Interviewer: The target is a bacterial Smr domain-containing protein, possibly one domain of it. Target sequence: MKNSKIKIVDIGHKHLKLEDAQSLLETTISQTLFEGDVKIIKIITGHGSGVLRRTVREWLQGQEGRFQAVVNGEDYNMFNTVAADMRSECFIKNDNDFGKNNSGVTYVWLW

The first parent is an antibody Fv, a heavy chain (HC) and a light chain (LC), each numbered sequentially from its own first residue. Starting sequences: VH: QVQLQQSGAELARPGASVKLSCKASGYTFTDYSMSWVKQRTGQGLEWIGENLILIDKAYHNEKFRGKATLTADKSSSTAYVQLSSLTSEDSAVYFCARLGHYPYLDYWGQGTLVTVSA VL: DVLMTQTPLSLPVSLGDQASISCRSSQSLLDGDGDNLLEWYLQKPGQSPKLLIYKASNRDSGVPDRFSGSGSGTDFTLKISRVEAEDLGVYYCFQSRQSPPTFGGGTKLEIK

Here is the predicted structure of the unmutated complex.
Amino acid sequence: MKNSKIKIVDIGHKHLKLEDAQSLLETTISQTLFEGDVKIIKIITGHGSGVLRRTVREWLQGQEGRFQAVVNGEDYNMFNTVAADMRSECFIKNDNDFGKNNSGVTYVWLW
Amino acid sequence: QVQLQQSGAELARPGASVKLSCKASGYTFTDYSMSWVKQRTGQGLEWIGENLILIDKAYHNEKFRGKATLTADKSSSTAYVQLSSLTSEDSAVYFCARLGHYPYLDYWGQGTLVTVSA
Amino acid sequence: DVLMTQTPLSLPVSLGDQASISCRSSQSLLDGDGDNLLEWYLQKPGQSPKLLIYKASNRDSGVPDRFSGSGSGTDFTLKISRVEAEDLGVYYCFQSRQSPPTFGGGTKLEIK
Repeated sequence: MKNSKIKIVDIGHKHLKLEDAQSLLETTISQTLFEGDVKIIKIITGHGSGVLRRTVREWLQGQEGRFQAVVNGEDYNMFNTVAADMRSECFIKNDNDFGKNNSGVTYVWLW
Repeated sequence: QVQLQQSGAELARPGASVKLSCKASGYTFTDYSMSWVKQRTGQGLEWIGENLILIDKAYHNEKFRGKATLTADKSSSTAYVQLSSLTSEDSAVYFCARLGHYPYLDYWGQGTLVTVSA
Repeated sequence: DVLMTQTPLSLPVSLGDQASISCRSSQSLLDGDGDNLLEWYLQKPGQSPKLLIYKASNRDSGVPDRFSGSGSGTDFTLKISRVEAEDLGVYYCFQSRQSPPTFGGGTKLEIK
């Protein structure tokens, strides 16, 4: 079974209750950290009203120190040194959202 | 390659229950939700619900609340739908279908025919 | 629930004809990303549905370019430029913009 360099968690298009979206996200992060072979989680929240996106980003900020970095999709471009470092160190090749100012996604660089 | 293999046809009496299975292969089972879809003979398609496999949480179309129960066994990569209190209205083909990222139903099982007759 | 209305219910064609199928939704399917969350499926006799078009206009892998999807908001169209025998079956539109996701009633593409 081949693991990707990025694990995707789509919570923006499934019409989930907020608590279930948080549970799915936390379980994915914990499982990914335990398995240790994927360094980046791409969280898809969509744009919507912005409530889910803001809630997720605030929750990630409350996890300061747990992650190497968090990169918002609108900052995932060649002008952001954190984004460039993440792509270089994690050998990211095939993500279609680089440079697209997509605020509907958030990247968590785990380690 | 992704495959969804469903259990064989079921013949049941009114009031009984049946449990249909959908065995997944070719992908990491817990990375995707599994949806179930009903098709009555000569009629269209109805979404029954989906199971978020990783956290074992099911969402149902309200029309099917109390009728259908969605479960999964992670160790065997198998999703289930249990249909209870069967009536002739439940006679249909039932499909499992994987919900892809950026979601649409990207892979479907072959369907299981359920026939409910007195 | 979002009502999905397909027309026509039956579309008899000769091989090689163009075909056009309409799907209208009771609510906009446009999301905050500018995507129309509308899919087209083909179900051939005795088979499960297969994805043709996602997000209104994107062909799934391996779908011939004679299939094209268009439309936005509440009005969507699937076109087949030159119908082949393998295209016969029932076409369904599907929305996932609102819960529960819902299917259109189907359009049967059949030989005259």

Where does it sit?

Designer: On a patch of the target built from three pieces: a helix face (Glu19, Asp20, Ser23, Leu24, Thr27, Thr28, Gln31), strand residues Lys7, Ile8, Asp10 and Ile44, and two loops, Gly12 to Lys17 and Gly46 to Gly48. Both the structures and the binding outcomes here are computed from modelled complexes; nothing is measured.

Interviewer: The first mutant is HC Leu52→Ile + HC Tyr102→Phe. What do the old residues do?

Designer: HC Leu52 rests against target Leu16. HC Tyr102 hydrogen-bonds target Asp10 through its backbone and covers Ile44. The mutant's predicted affinity is essentially unchanged, so the parent stays. Ile52 keeps Leu16 and adds Leu24, while Phe102 loses its steady contacts. Perhaps the small gain offsets the loss.

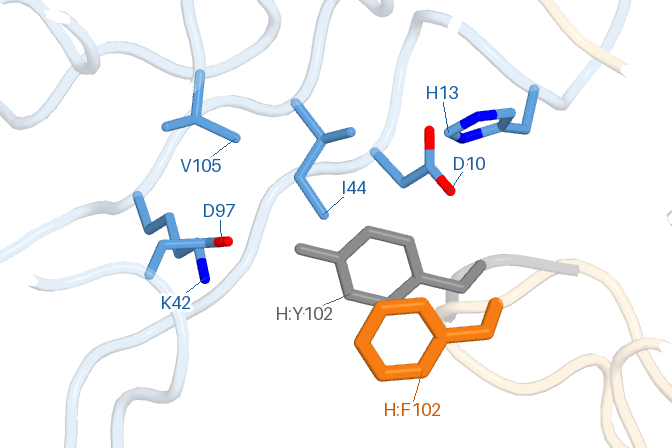
HC Tyr102→Phe, with the old side chain in gray, the new one in orange and target residues Asp10, His13, Lys42, Ile44, Asp97 and Val105 in blue. These views use one predicted model apiece and draw its polar contacts as dashes; a bond that most other predictions lack is treated as absent in the text.

Interviewer: Next, HC Leu54→Tyr + HC Tyr102→Gln.

Designer: HC Leu54 lies on the target helix, against Leu24, Thr27 and Thr28; Tyr102 is as before. This mutant ranks far lower in silico and is dropped. The model can't place it reliably, so there are no new contacts to read. Tyr54 is bulkier than leucine and may not fit the helix, but Gln102 changes too, so the blame can't be assigned.

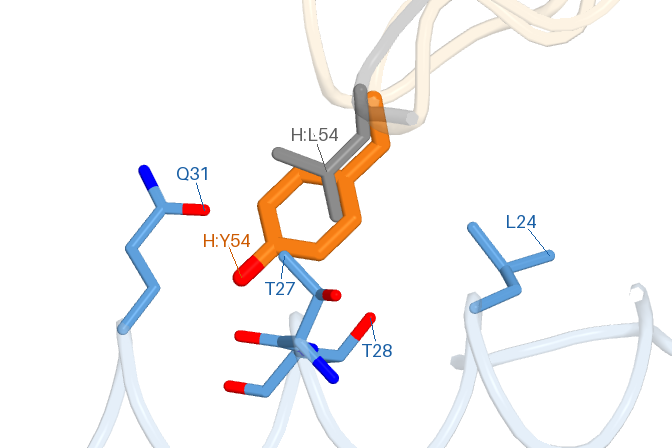
HC Leu54→Tyr laid onto the parent's pose, near target residues Leu24, Thr27, Thr28 and Gln31.

Interviewer: Then HC Ser33→Tyr + HC Leu54→Lys.

Designer: HC Ser33 hydrogen-bonds target Lys14, and Leu54 has the helix contacts just described. The mutations together are predicted to weaken binding severely, so the parent remains. Again no trustworthy pose emerges. Lys54 would set a charge beside greasy Leu24, a plausible problem, though Tyr33 could contribute.

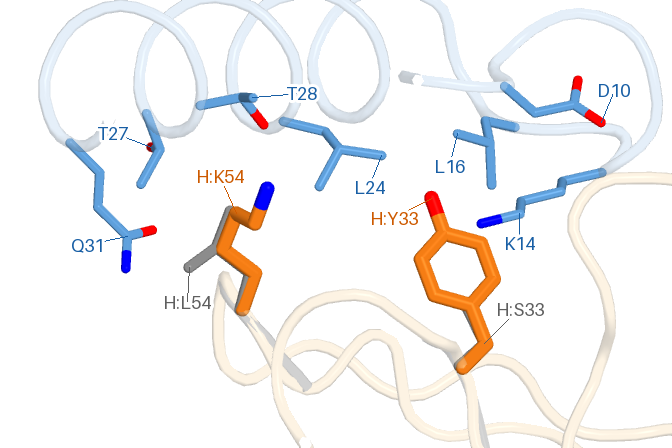
HC Ser33→Tyr and HC Leu54→Lys laid onto the parent's pose, with target residues including Lys14, Leu24, Thr27 and Thr28.

Interviewer: HC Tyr102→Ile + LC Gly32→Leu?

Designer: Tyr102 still has its Asp10 and Ile44 contacts, and LC Gly32 only brushes target His47 and Gly48. In silico, the mutant is level with the parent, which is kept. Ile102 merely grazes Asp10 and His13, and HC Pro103 lets go of His13. Leu32, however, now lies on Gly48 and Ser49. That added apolar contact may balance the losses.

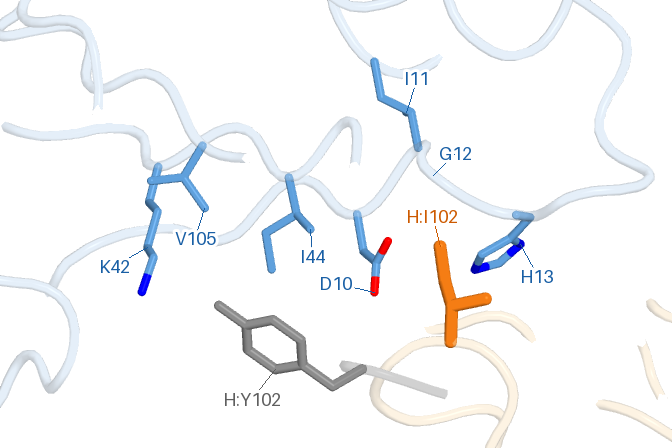
HC Tyr102→Ile beside target residues Asp10, His13, Lys42 and Ile44.

Interviewer: The next mutations are HC Pro103→Ile + LC Leu37→Tyr.

Designer: HC Pro103 leans on target His13, which LC Leu37 touches only lightly. Predicted affinity barely moves, and the parent stands. Neither new side chain holds a steady contact, so the contacts don't explain why nothing is lost.

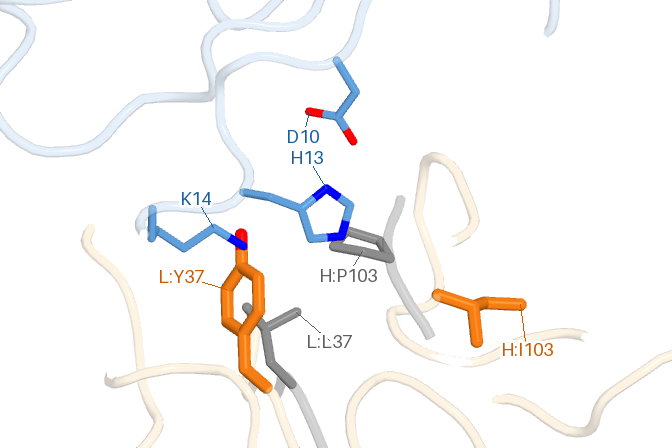
HC Pro103→Ile and LC Leu37→Tyr around target residues Asp10, His13 and Lys14.

Interviewer: And HC Leu99→Met + HC Pro103→Gln?

Designer: HC Leu99 sits against target Lys14, with Pro103 on His13. This mutant outperforms the parent in silico and becomes the new parent. Met99 has a lighter touch on Lys14, while Gln103 reaches both His13 and Lys14. A polar side chain plausibly suits this polar loop, but the two mutations aren't separated.

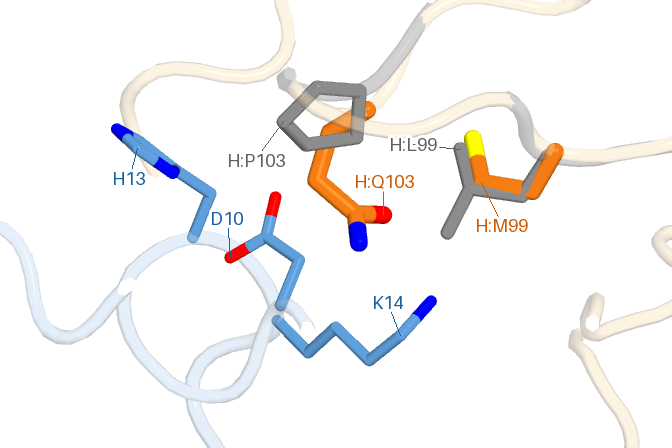
HC Leu99→Met and HC Pro103→Gln near target residues Asp10, His13 and Lys14.

Interviewer: With Met99 and Gln103 carried forward, what about LC Ser96→Asp + LC Ser99→Asn?

Designer: Both serines face target His15: Ser96 faintly, Ser99 more firmly. The mutant ranks about even, so the parent is unchanged. Yet the contacts look richer. Asp96 hydrogen-bonds Lys14 through its backbone; the Asn99 side chain bonds His15 and the backbone of Lys14; HC Tyr102 gains a hydrogen bond to Lys42. The contacts don't explain the flat result.

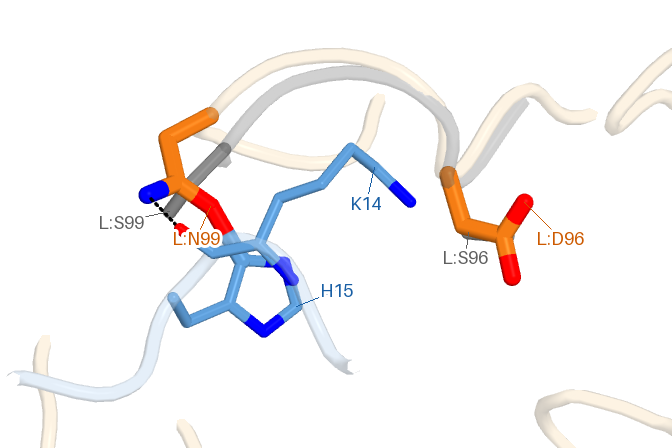
LC Ser96→Asp and LC Ser99→Asn beside target residues Lys14 and His15.

Interviewer: HC Ile55→Gly + LC Leu37→Ile?

Designer: HC Ile55 packs against Ser23, Leu24 and Thr27 on the target helix; LC Leu37 lightly touches His13. The mutant is predicted to destabilize the complex badly, and the parent holds. No dependable pose comes out. Glycine has no side chain to cover the helix, the likelier cause, although Ile37 comes along with it.

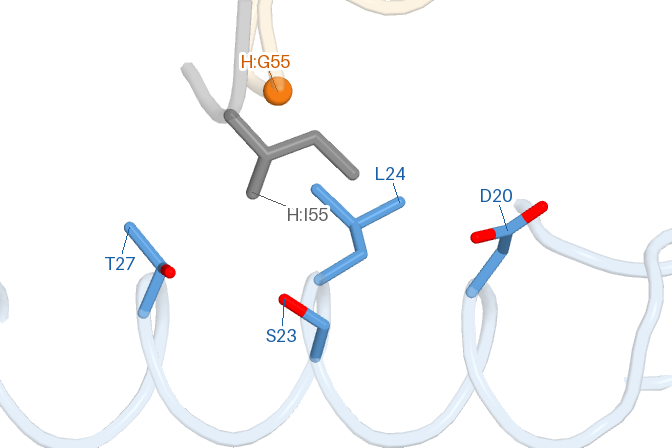
HC Ile55→Gly facing target residues Asp20, Ser23, Leu24 and Thr27.

Interviewer: HC Tyr104→Arg + LC Ser99→Asn?

Designer: HC Tyr104 has no steady target contact, and LC Ser99 rests on His15. Predicted affinity stays about the same, as does the parent. Arg104 also makes no steady contact, and Asn99 simply keeps the His15 packing. With so little altered at the interface, a level result is unsurprising.

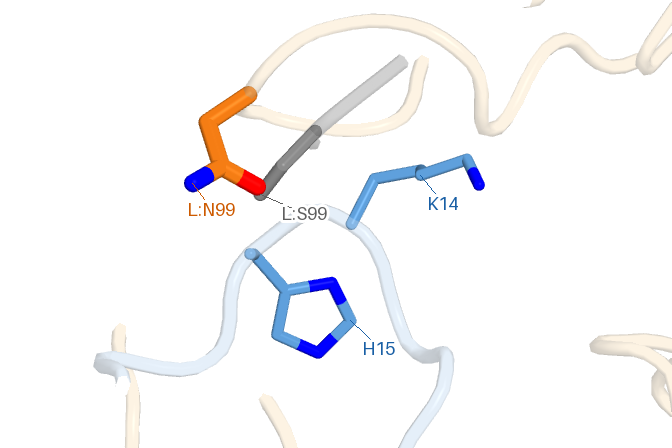
LC Ser99→Asn next to target residues Lys14 and His15.

Interviewer: Now HC Tyr104→Arg + LC Pro101→Leu.

Designer: Neither old residue holds the target steadily. Together the mutations are predicted to strengthen binding, and both join the parent. Leu101 now covers target His15. Elsewhere, HC His101 reaches Asp10, HC Gln103 hydrogen-bonds His15 and LC Asp31 meets Lys14, at the cost of LC Asp33's bond to His47 and LC Ser99's packing on His15. Arg104 still touches nothing steadily and was level alongside Asn99, so Leu101's apolar contact is the likelier source, though not a proven one.

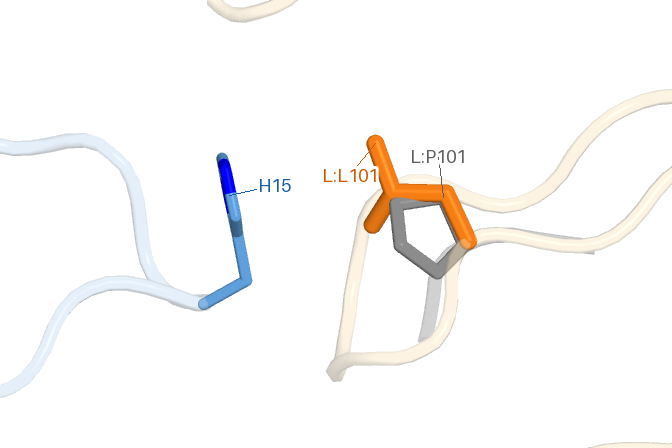
LC Pro101→Leu beside target His15.

Interviewer: From that parent, HC Tyr59→Thr + LC Gly32→Asp?

Designer: HC Tyr59 does a lot: it packs on target Leu16 and Asp20, and its side chain hydrogen-bonds Asp20 and the backbone of Lys17. LC Gly32 just skims Gly48. The mutant ranks plainly lower, so it isn't kept. Thr59 only grazes Leu16, and HC Ile55 loses Asp20 and Ser23. Asp32 does pack on Gly48, and HC Glu50 trades its His15 hydrogen bond for a salt bridge with Lys14. Most likely the small threonine can't replace tyrosine's ring and reach.

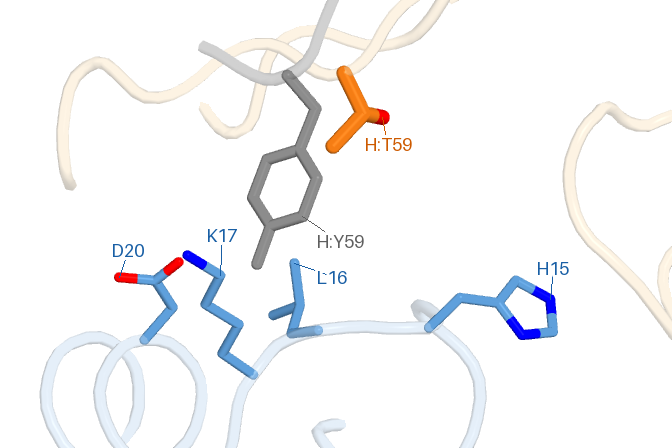
HC Tyr59→Thr among target residues His15, Leu16, Lys17 and Asp20.

Interviewer: HC Glu50→His + HC Ile55→Gln?

Designer: HC Glu50 hydrogen-bonds target His15, while Ile55 covers Asp20, Ser23, Leu24 and Thr27. The mutant underperforms by a wide margin in silico, leaving the parent in place. It has no reliable pose. The pair removes a negative charge and an apolar side chain at once, and either loss could matter.

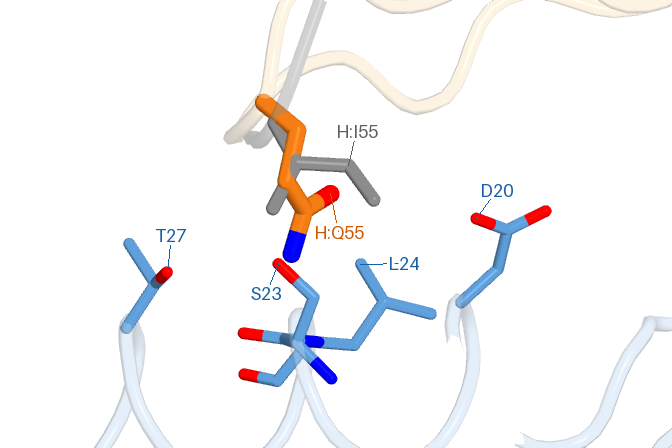
HC Ile55→Gln laid onto the parent's pose, near target residues Asp20, Ser23, Leu24 and Thr27.

Interviewer: HC Glu50→Gln + HC His101→Arg?

Designer: Glu50 has its His15 bond, and HC His101 packs on target Ile8 and Asp10. Predicted affinity is far lower; the parent stays. Gln50 only brushes Lys14, and Arg101 only grazes Asp10 and Ile44. New contacts to His13 and His47 don't make up for it. Gln50 is nearly glutamate's size but uncharged, so the lost charge may matter, with Arg101 a possible contributor.

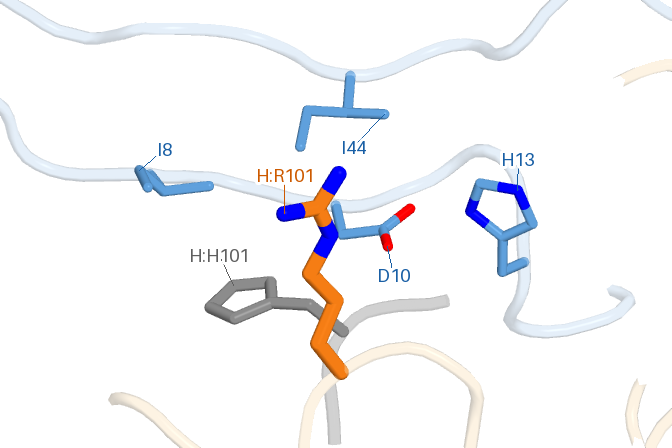
HC His101→Arg near target residues Ile8, Asp10, His13 and Ile44.

Interviewer: HC Glu50→His + HC Gly100→Leu?

Designer: Glu50 is as before, and HC Gly100 lightly touches His13. This mutant, too, is predicted to weaken binding greatly, and the parent is retained. The binder shifts on the target: His50 just skims His15 and Leu16, Leu100 finds nothing steady, and HC His101, Tyr102 and Gln103 lose contacts with Ile8, Asp10 and Lys14. Losing Glu50's charge again fits, but a bulky Leu100 could also push the loop away.

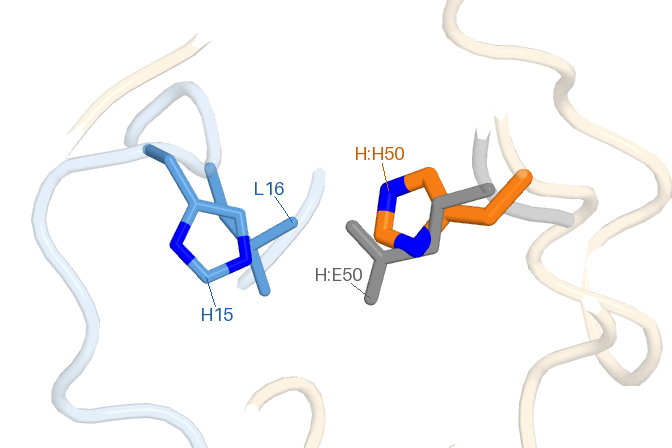
HC Glu50→His beside target residues His15 and Leu16.

Interviewer: LC Ser96→Asp + LC Ser99→Asn again, now on the parent with Leu101 and Arg104?

Designer: Here both serines only lightly touch His15. This time the pair ranks higher than the parent and is carried forward. Asn99 packs on His15 and its side chain hydrogen-bonds that residue's backbone; Asp96 adds little direct contact. HC Glu50 and Tyr59 now pack on His15, and LC Asp31 forms a salt bridge with Lys14. Asn99's polar side chain probably helps, but the same pair was level earlier, so the benefit seems to depend on the surrounding residues.

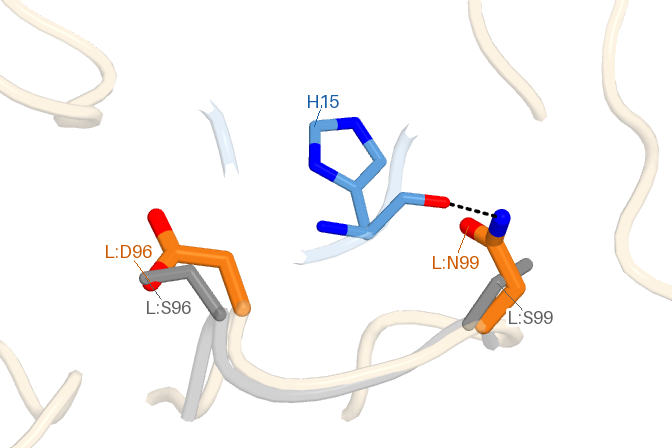
LC Ser96→Asp and LC Ser99→Asn by target His15.

Interviewer: Which design ends up best?

Designer: This last mutant. It carries HC Leu99→Met, Pro103→Gln and Tyr104→Arg, plus LC Ser96→Asp, Ser99→Asn and Pro101→Leu, and its predicted affinity is far higher than the starting design's. Final sequences: VH: QVQLQQSGAELARPGASVKLSCKASGYTFTDYSMSWVKQRTGQGLEWIGENLILIDKAYHNEKFRGKATLTADKSSSTAYVQLSSLTSEDSAVYFCARMGHYQRLDYWGQGTLVTVSA VL: DVLMTQTPLSLPVSLGDQASISCRSSQSLLDGDGDNLLEWYLQKPGQSPKLLIYKASNRDSGVPDRFSGSGSGTDFTLKISRVEAEDLGVYYCFQDRQNPLTFGGGTKLEIK

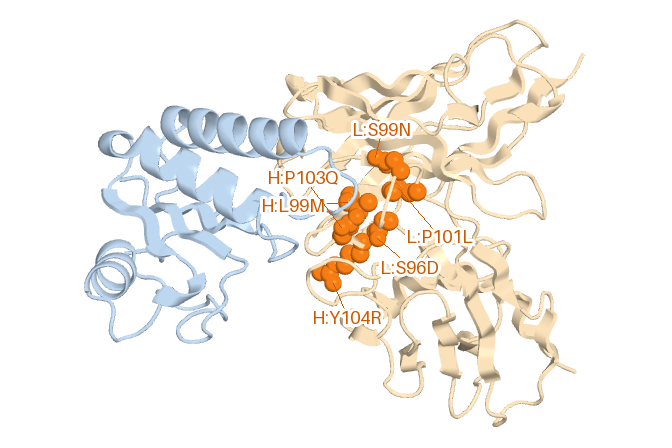
The whole final complex, with the target in pale blue, the binder in pale orange and the side chains that differ from the start as orange spheres.

Interviewer: So what does this target want from a binder?

Designer: The predictions favor three things. Against the helix, they favor apolar side chains at HC 54 and 55, over Leu24 and its neighbors; Tyr or Lys at 54 and Gly or Gln at 55 all appear in mutants that fall far behind, though never alone. Beside them, HC Tyr59 supplies both a ring and hydrogen bonds, and HC Lys57 pairs with Asp20.

Around Lys14 and His15, they favor acidic and polar groups: HC Glu50, LC Asp31 and Asp33, HC Gln103 and LC Asn99, with LC Leu101 adding apolar cover on His15. Every mutant that replaces Glu50 drops sharply, always with a partner mutation, so keeping it is the cautious choice.

At the strands, HC Asp31 pairs with Lys7 and HC His101 packs on Ile8 and Asp10. HC Tyr102 looks more forgiving: Phe and Ile both come out level, while Gln appears only in a mutant that fails badly alongside Tyr54. What to avoid, then, is charge or excess bulk over Leu24, small replacements for Tyr59, and loss of the negative charge facing Lys14 and His15.